# A nanobody against a UspA family universal stress protein

The site on this target, a nucleotide-binding UspA family protein from Gammaproteobacteria, mixes hydrophobic side chains with charged ones across helices, strands and loops. A binder must cover the greasy surface without stranding the neighboring charges away from water or a partner. All structures and binding outcomes here come from computation, and none has been measured.

Target sequence: MAYGISTILYATDLGPRGPEVFRHAAGIARRFEAKVHILTVIEAIGDYANVTLDAYVPNEIIEQIRTDGIKRIREDLDSRLAAFDAANPDLASKDVVASVQILEGNAAELILKEAERLKADLIVLGSHGHSAIGEMLIGSVAHKITVRSDVPVLLVPINK

Starting nanobody: QVQLVESGGGLVQAGGSLRLSCAASGRTSSIALMGWFRQAPGKERESVAAISWGGGSTHYADSVKGRFTISRDNSKNTVYLQMNSLKPEDTAVYYCAALSLSGILTMRLEAYWGQGTQVTVSS

Modelled complex:
């Protein structure tokens, strides 16, 4: 059987270099007639809110923070895709993007789990996350994924 | 990074009122919650009042409910704590805090704290 890619998982942390990473996923998807699944992972807010403040935060406030945060992230993703399509008419995201998901939990674990669930042929992500240290070659989430993944991983360099 | 600057503390007689302010600056677009905490000498720091940034939901400790009101002015990235009917038990250092939702590949909460402002309620 000829080599092919049908399903791409693109994981993003909504950083400013996201369009550069997504351009690779979208471009590959068009060449292989593949579909892109976009994933953003956020921390489980409840547990971290109380630990981060070293104080009790009522569940009602935690739930409002979660709801508002997820809504903000969805709006930001939608806006970024619209801006990308305006700047890249040849790579229209609506032609290649099959799903957009926001999940709560551990990023490396959920990215690997979603790649398995979707039967992804390729995982696409940036080489670094937020506040990357200049001496590190690969961010910690990207490192864990490359070590543990059963499928090829494309790391797009986005240092600095 | 978010910086928090508190103001409005001081000395007041029991039954009196004070209004605390906390202005946030820096990367304020990622703020998810702001609130007030207090610590009396020899006691653990405790939550006083909190407000969610998006929906404006508020919460109050039982000990201040009905007497304190938290509010915000999103245009100035500022929260206020109106403290009425003050009691000697309200004497503490009051801290403003913010939770910011930020991260790369993993969204995480970061906490920022103000310097604290002393509130002293005399008998």
């Amino acid at each position: 059987m000829a080599y092919g890619i049908s399903t791409i998982l693109y994981a993003t942390d909504l950083g400013p270099r996201g369009p550069e990473v997504f351009r690779h996923a979208a471009g590959i998807a068009r060449r292989f007639e593949a579909k892109v699944h976009i994933l953003t992972v956020i921390e489980a807010i409840g547990d971290y809110a109380n630990v981060t403040l070293d104080a009790y935060v009522p569940n009602e406030i935690i739930e409002q923070i979660r709801t508002d945060g997820i809504k903000r992230i969805r709006e930001d993703l939608d806006s970024r895709l619209a801006a990308f399509d305006a700047a890249n008419p040849d790579l229209a995201s609506k032609d290649v993007v099959a799903s957009v998901q926001i999940l709560e939990g551990n990023a490396a674990e959920l990215i690997l789990k979603e790649a398995e669930r979707l039967k992804a042929d390729l995982i696409v992500l940036g080489s670094h996350g937020h506040s990357a240290i200049g001496e590190m070659l690969i961010g910690s989430v990207a490192h864990k994924i490359t070590v543990r993944s059963d499928v090829p991983v494309l790391l797009v360099p986005i240092n600095k | 990074q978010v910086q928090l600057v508190e103001s409005g503390g001081g000395l007041v007689q029991a039954g009196g009122s004070l209004r605390l302010s906390c202005a946030a600056s820096g990367r304020t677009s990622s703020i998810a919650l702001m609130g007030w905490f207090r610590q009396a000498p020899g006691k653990e720091r405790e939550s006083v009042a909190a407000i969610s940034w998006g929906g404006g939901s508020t919460h109050y400790a039982d000990s201040v409910k009905g007497r304190f009101t938290i509010s915000r002015d999103n245009s100035k990235n500022t929260v206020y704590l109106q403290m009425n009917s003050l009691k000697p038990e309200d004497t503490a250092v009051y801290y403003c805090a913010a939770l910011s939702l930020s991260g790369i590949l993993t969204m995480r909460l970061e906490a920022y704290w103000g310097q604290g402002t002393q509130v002293t309620v005399s008998s």

Residues are numbered sequentially along each chain, not by an antibody scheme. Every substitution is in the nanobody, and each variant is made from and compared with the baseline, the best design so far. The first baseline is the starting nanobody, which has no reliably modelled placement on the target.

1. G to I at position 54 and G to S at position 55, both in CDR2, leave the ranking about the same. The variant does settle on a target helix, with I54 against target D68 and S55 hydrogen-bonded to target Q64. These contacts bring no clear predicted advantage, and the starting design remains the baseline.

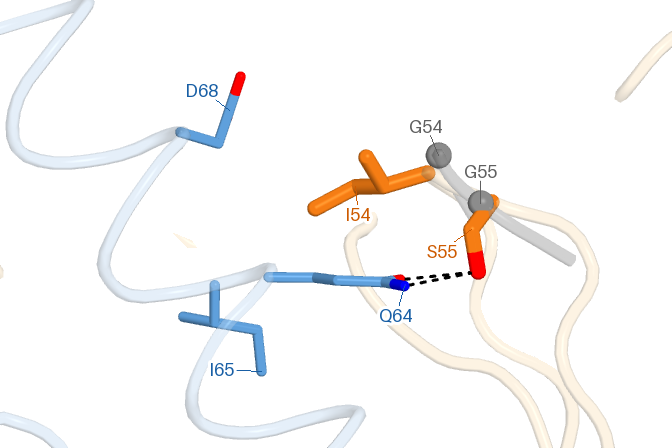
G to I at 54 and G to S at 55 near target Q64, I65 and D68, with the old binder laid onto the new pose; old side chains are gray, new ones orange and target residues blue. Here and below, any dashes link polar atoms that lie close in one sampled model; a bond that most other predictions lack is treated as absent in the text.

2. S to F at position 52 in CDR2, with I to L at position 104 in CDR3, gives a better predicted binder. A defined pose emerges, with F52 lying across target I61, Q64 and I65, and L104 meeting target L14. Both plausibly bury hydrophobic surface, though their contributions cannot be separated. Both are carried forward.

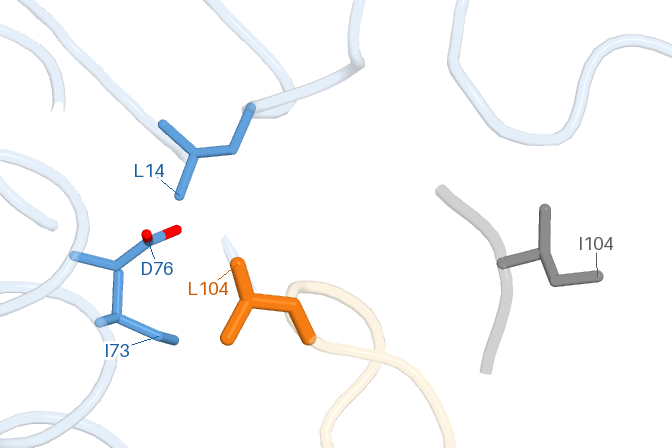
I to L at 104 near target L14, I73 and D76, with the old binder laid onto the new pose.

3. L to P at position 101, L to F at 104 and L to H at 105 are together expected to hurt. In the baseline these CDR3 leucines touch target I65, L14, and D13 and I42, respectively, and L105 forms a backbone hydrogen bond with target E43. The variant can no longer be placed reliably. Proline's rigidity, phenylalanine's bulk or histidine's polarity could each be responsible, and none is kept.

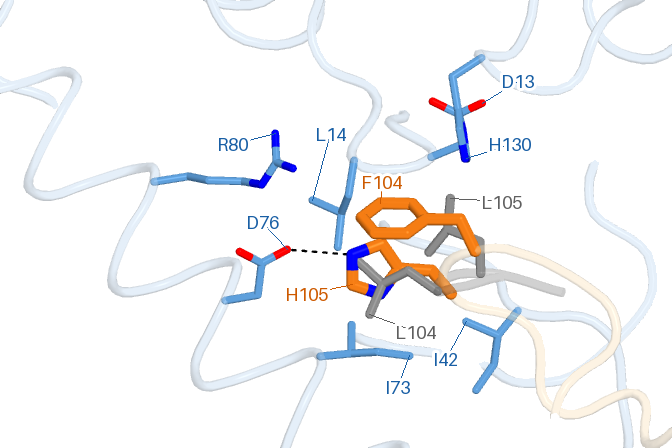
L to H at 105 and L to F at 104, with target D13, L14, I42 and I73.

4. G to Y at position 54 strengthens the modelled interaction. Glycine made no lasting contact, whereas tyrosine rests against target D68 and R72 and hydrogen-bonds to R72. A long ring with a polar tip seems to suit this charged stretch of helix, offering reach and a hydrogen bond that the isoleucine of variant 1 could not. Y54 joins the baseline.

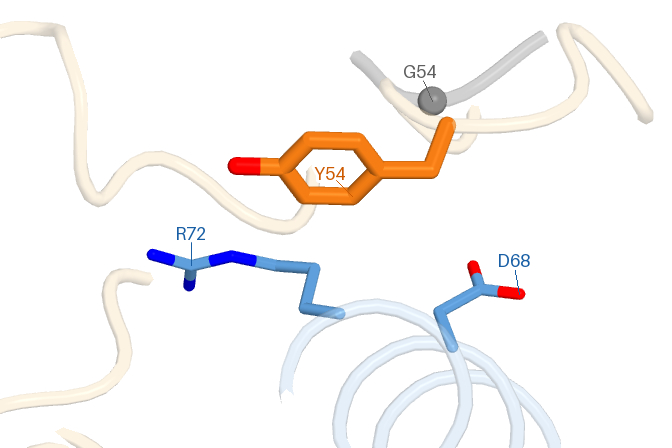
G to Y at 54, with target D68 and R72.

5. With T to S at position 106 and A to Y at 111, both in CDR3, the design ranks worse. Residue 106 only grazes target E43 before and after. Y111 presses against target T52 and L53, where alanine merely brushed L53, but the framework shifts: F37 trades target A55 for Y56, S47 loses target P58, and W113 loses target A55. The larger ring may displace these contacts, although it is not tested alone. The baseline stands.

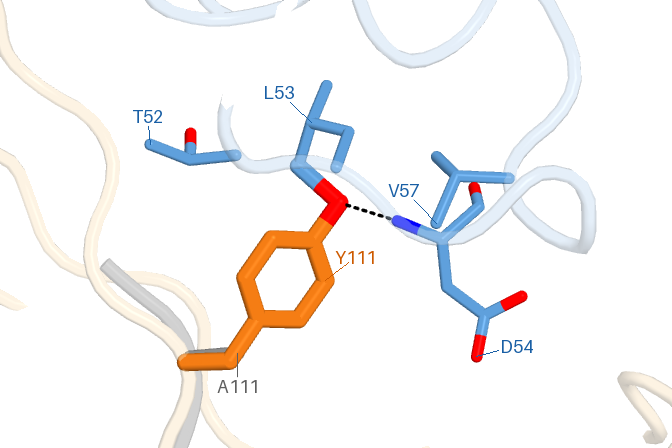
A to Y at 111, with target T52, L53, D54 and V57.

6. S to K at position 102, L to R at 104 and M to L at 107 make a better predicted binder. Residue 102 has no persistent contact in either form. R104 still touches target L14 and adds hydrogen bonds to the backbone of target D13 and L14, despite the like charge of target R80 nearby. L107 keeps methionine's contacts with target I42, I45, R66 and G69, adds I70, and bonds backbone to backbone with target E43. Either the new hydrogen bonds or the fuller hydrophobic fit could account for the gain. All three substitutions are retained.

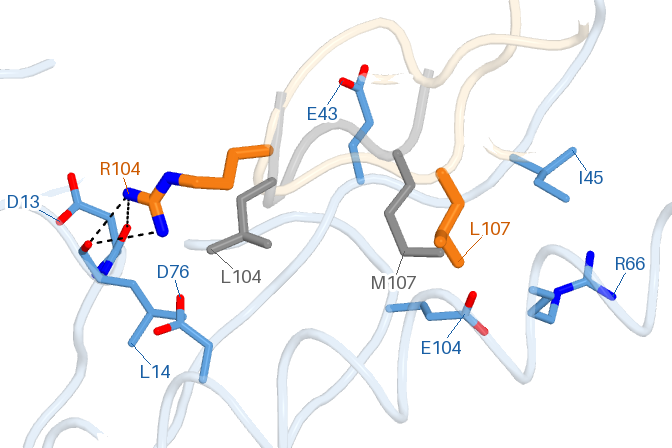
M to L at 107 and L to R at 104, with target D13, L14, E43, I45 and R66.

7. H to R at position 59 in CDR2, with R to Y at 108 in CDR3, weakens the modelled interaction. Residue 59 exchanges contact with target I61 for a hydrogen bond to target Q64. Y108 keeps target I45 and reaches A49 and N50, but gives up arginine's salt bridge to target E43. Losing that charge pair is a plausible cost, though the change at 59 may contribute. Neither is adopted.

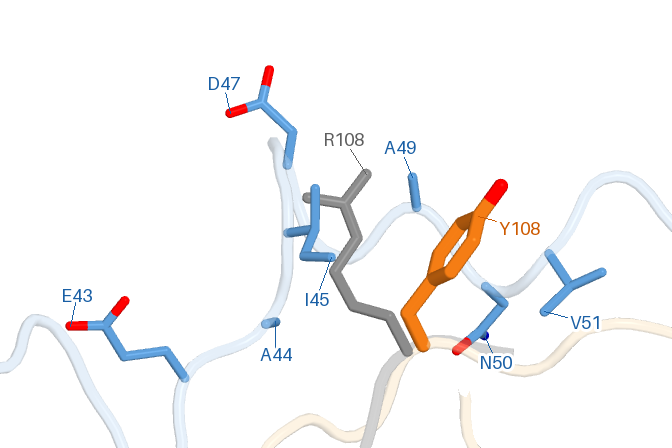
R to Y at 108, with target E43, I45, A49 and N50.

8. L to P at position 99 in CDR3 ranks far worse. Leucine spanned target L53 and I65, while proline reaches only L53, and the binder's Y54 loses contact with target E75. These losses seem small for so large a drop. Proline restricts the backbone and lacks an amide hydrogen, so it may also distort the base of the loop. L99 stays.

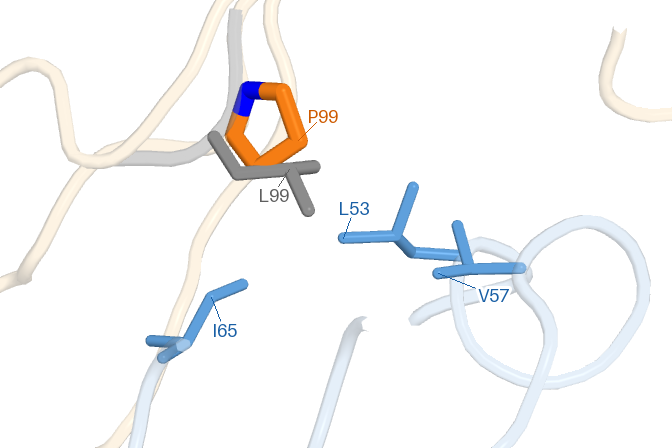
L to P at 99, with target L53, V57 and I65.

9. F to L at position 52, with R to G at 108, yields a poorer predicted binder. L52 holds target Q64 and I65 but no longer reaches I61. G108 only skims target Y48, forfeiting the contact with I45 and the salt bridge to E43. Several other binder residues gain contact with target L53, evidently without compensating. Either smaller residue could be costly, and the baseline is unchanged.

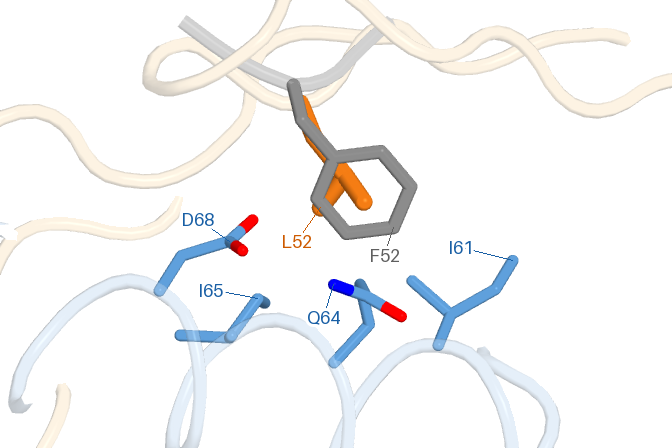
F to L at 52, with target I61, Q64, I65 and D68.

10. L to Y at position 101 and R to K at 108 are together expected to help. Leucine had only fleeting contact with target R72, whereas Y101 lies along target I65, G69 and R72 and hydrogen-bonds to the backbone of I65 and G69. Glycine's lack of a side chain probably leaves room for the ring on the helix. K108 preserves the salt bridge to target E43, and framework R45 gains a backbone hydrogen bond with target Y56. This becomes the baseline.

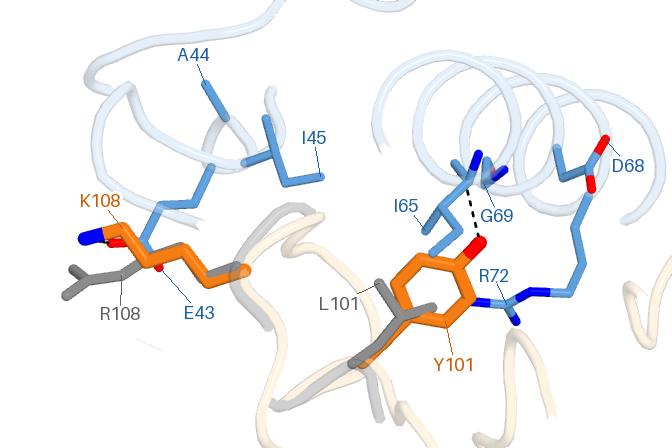
R to K at 108 and L to Y at 101, with target E43, I65, G69 and R72.

11. L to R at position 107 ranks worse. Arginine gains a salt bridge to target E104 and still touches I42, I45 and R66, but loses target A44, G69 and the backbone hydrogen bond with E43. The new charge pair apparently cannot repay that lost fit in a largely hydrophobic niche. L107 is retained.

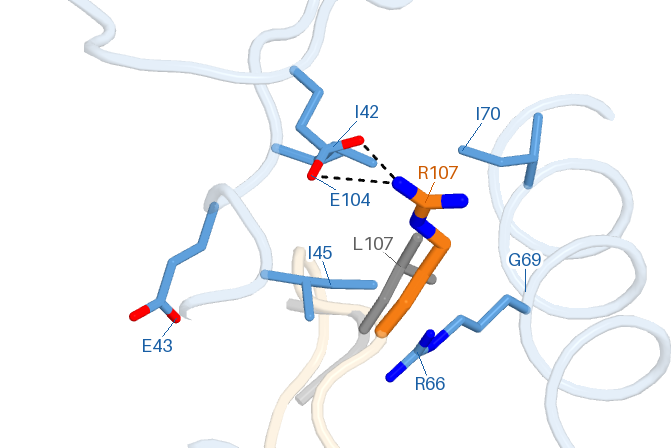
L to R at 107, with target I42, E43, I45, R66 and E104.

12. L to F at position 33 in CDR1, with L to K at 99, is expected to hurt. F33 adds target I61 to leucine's contact with I65, but neighboring binder A32 loses I65. K99 scarcely meets target L53 and D54, where leucine sat against L53. A charge on this greasy patch may be unfavorable, though crowding by F33 is also possible. Both substitutions are dropped.

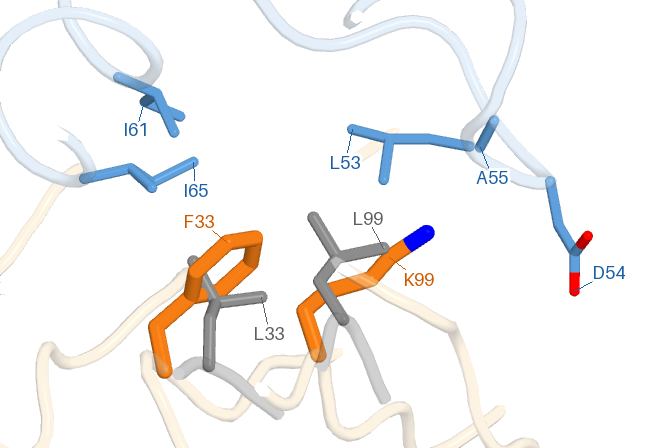
L to F at 33 and L to K at 99, with target L53, D54, I61 and I65.

13. T to S at position 106, this time alone, makes the modelled interaction stronger. Both residues touch and hydrogen-bond to target E43, so the contacts do not explain the gain. The result casts suspicion on Y111 in variant 5, although the baseline has changed since then. S106 is carried forward.

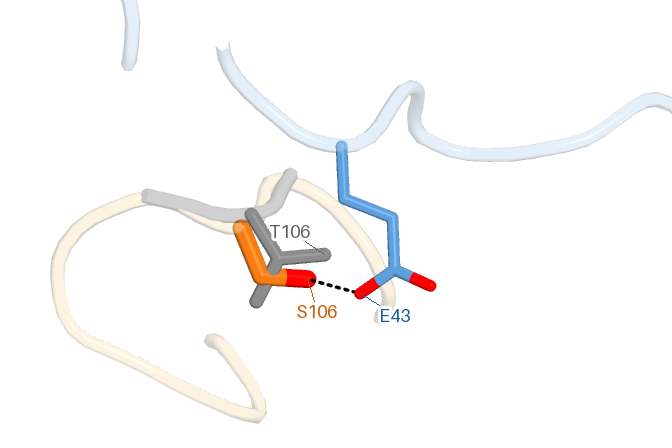
T to S at 106, with target E43.

14. K to R at position 108 makes little difference to the ranking. Both residues touch target E43 and I45 and form the salt bridge to E43, so either positive side chain appears to serve. This suggests that Y101 supplied the gain in variant 10. The baseline keeps K108.

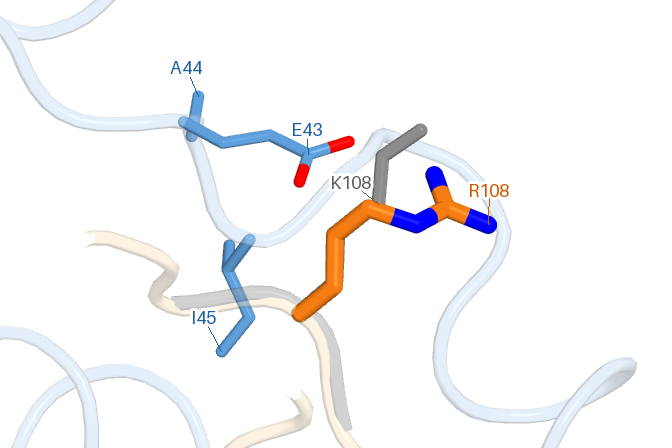
K to R at 108, with target E43, A44 and I45.

15. S to D at position 57 in CDR2, S to T at 106 and L to S at 107 give a far poorer predicted binder. D57 gains a hydrogen bond to target Q64, and T106 now bonds to the backbone of target E43. S107 keeps its own backbone bond with E43 and its contact with target I45, but loses I42, A44, R66, G69, I70 and E104. Emptying that niche is the likeliest cause, and undoing the favorable serine at 106 may add to it. None is kept.

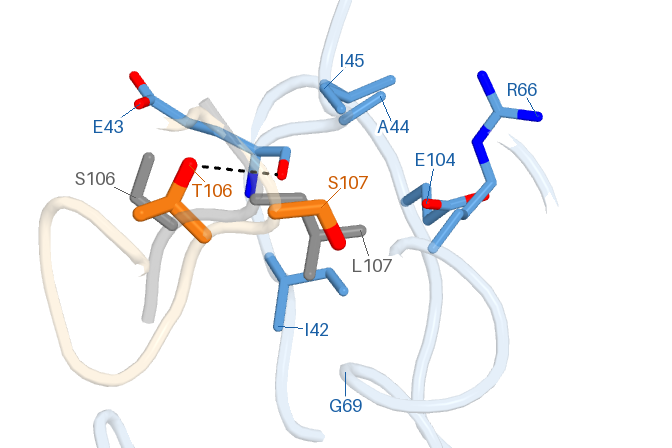
L to S at 107 and S to T at 106, with target I42, E43, I45, R66 and G69.

Variant 13 is the best design overall. It ranks far better than the start, and its predicted interface is confident. It carries the substituted residues F52, Y54, Y101, K102, R104, S106, L107 and K108.

Final nanobody: QVQLVESGGGLVQAGGSLRLSCAASGRTSSIALMGWFRQAPGKERESVAAIFWYGGSTHYADSVKGRFTISRDNSKNTVYLQMNSLKPEDTAVYYCAALSYKGRLSLKLEAYWGQGTQVTVSS

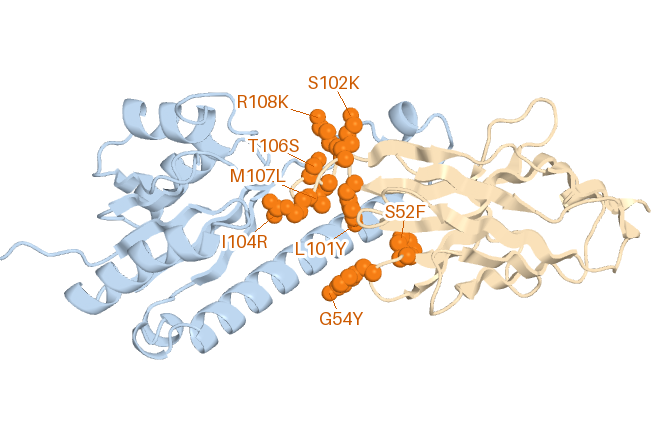
The final complex, with the target pale blue, the binder pale orange and side chains that differ from the start as orange spheres.

The predictions favor a binder whose CDR3 covers the hydrophobic surface around target I42 and I45 with leucines at 105, 107 and 109, while the backbone at 105 and 107 hydrogen-bonds to target E43. Beside that acid they favor serine at 106 and lysine or arginine at 108. R104 reaches the backbone of target D13 and L14, though its separate value is untested.

Along the target helix, the favored designs use aromatic rings: F52 over I61 and I65, Y101 over G69, and Y54 among D68, K71, R72 and E75, hydrogen-bonding to E75 in the final model. Binder L99 covers target L53, and framework F37, R45, S47 and W113 hold the target loop from A55 to V57.

The predictions argue most directly against proline at 99 and arginine at 107. Combined substitutions also caution against serine at 107, lysine at 99, a neutral residue at 108, a large ring at 111, and reworking 101, 104 and 105 at once with proline and rings. An added hydrogen bond or salt bridge is not expected to make up for losing a close hydrophobic fit.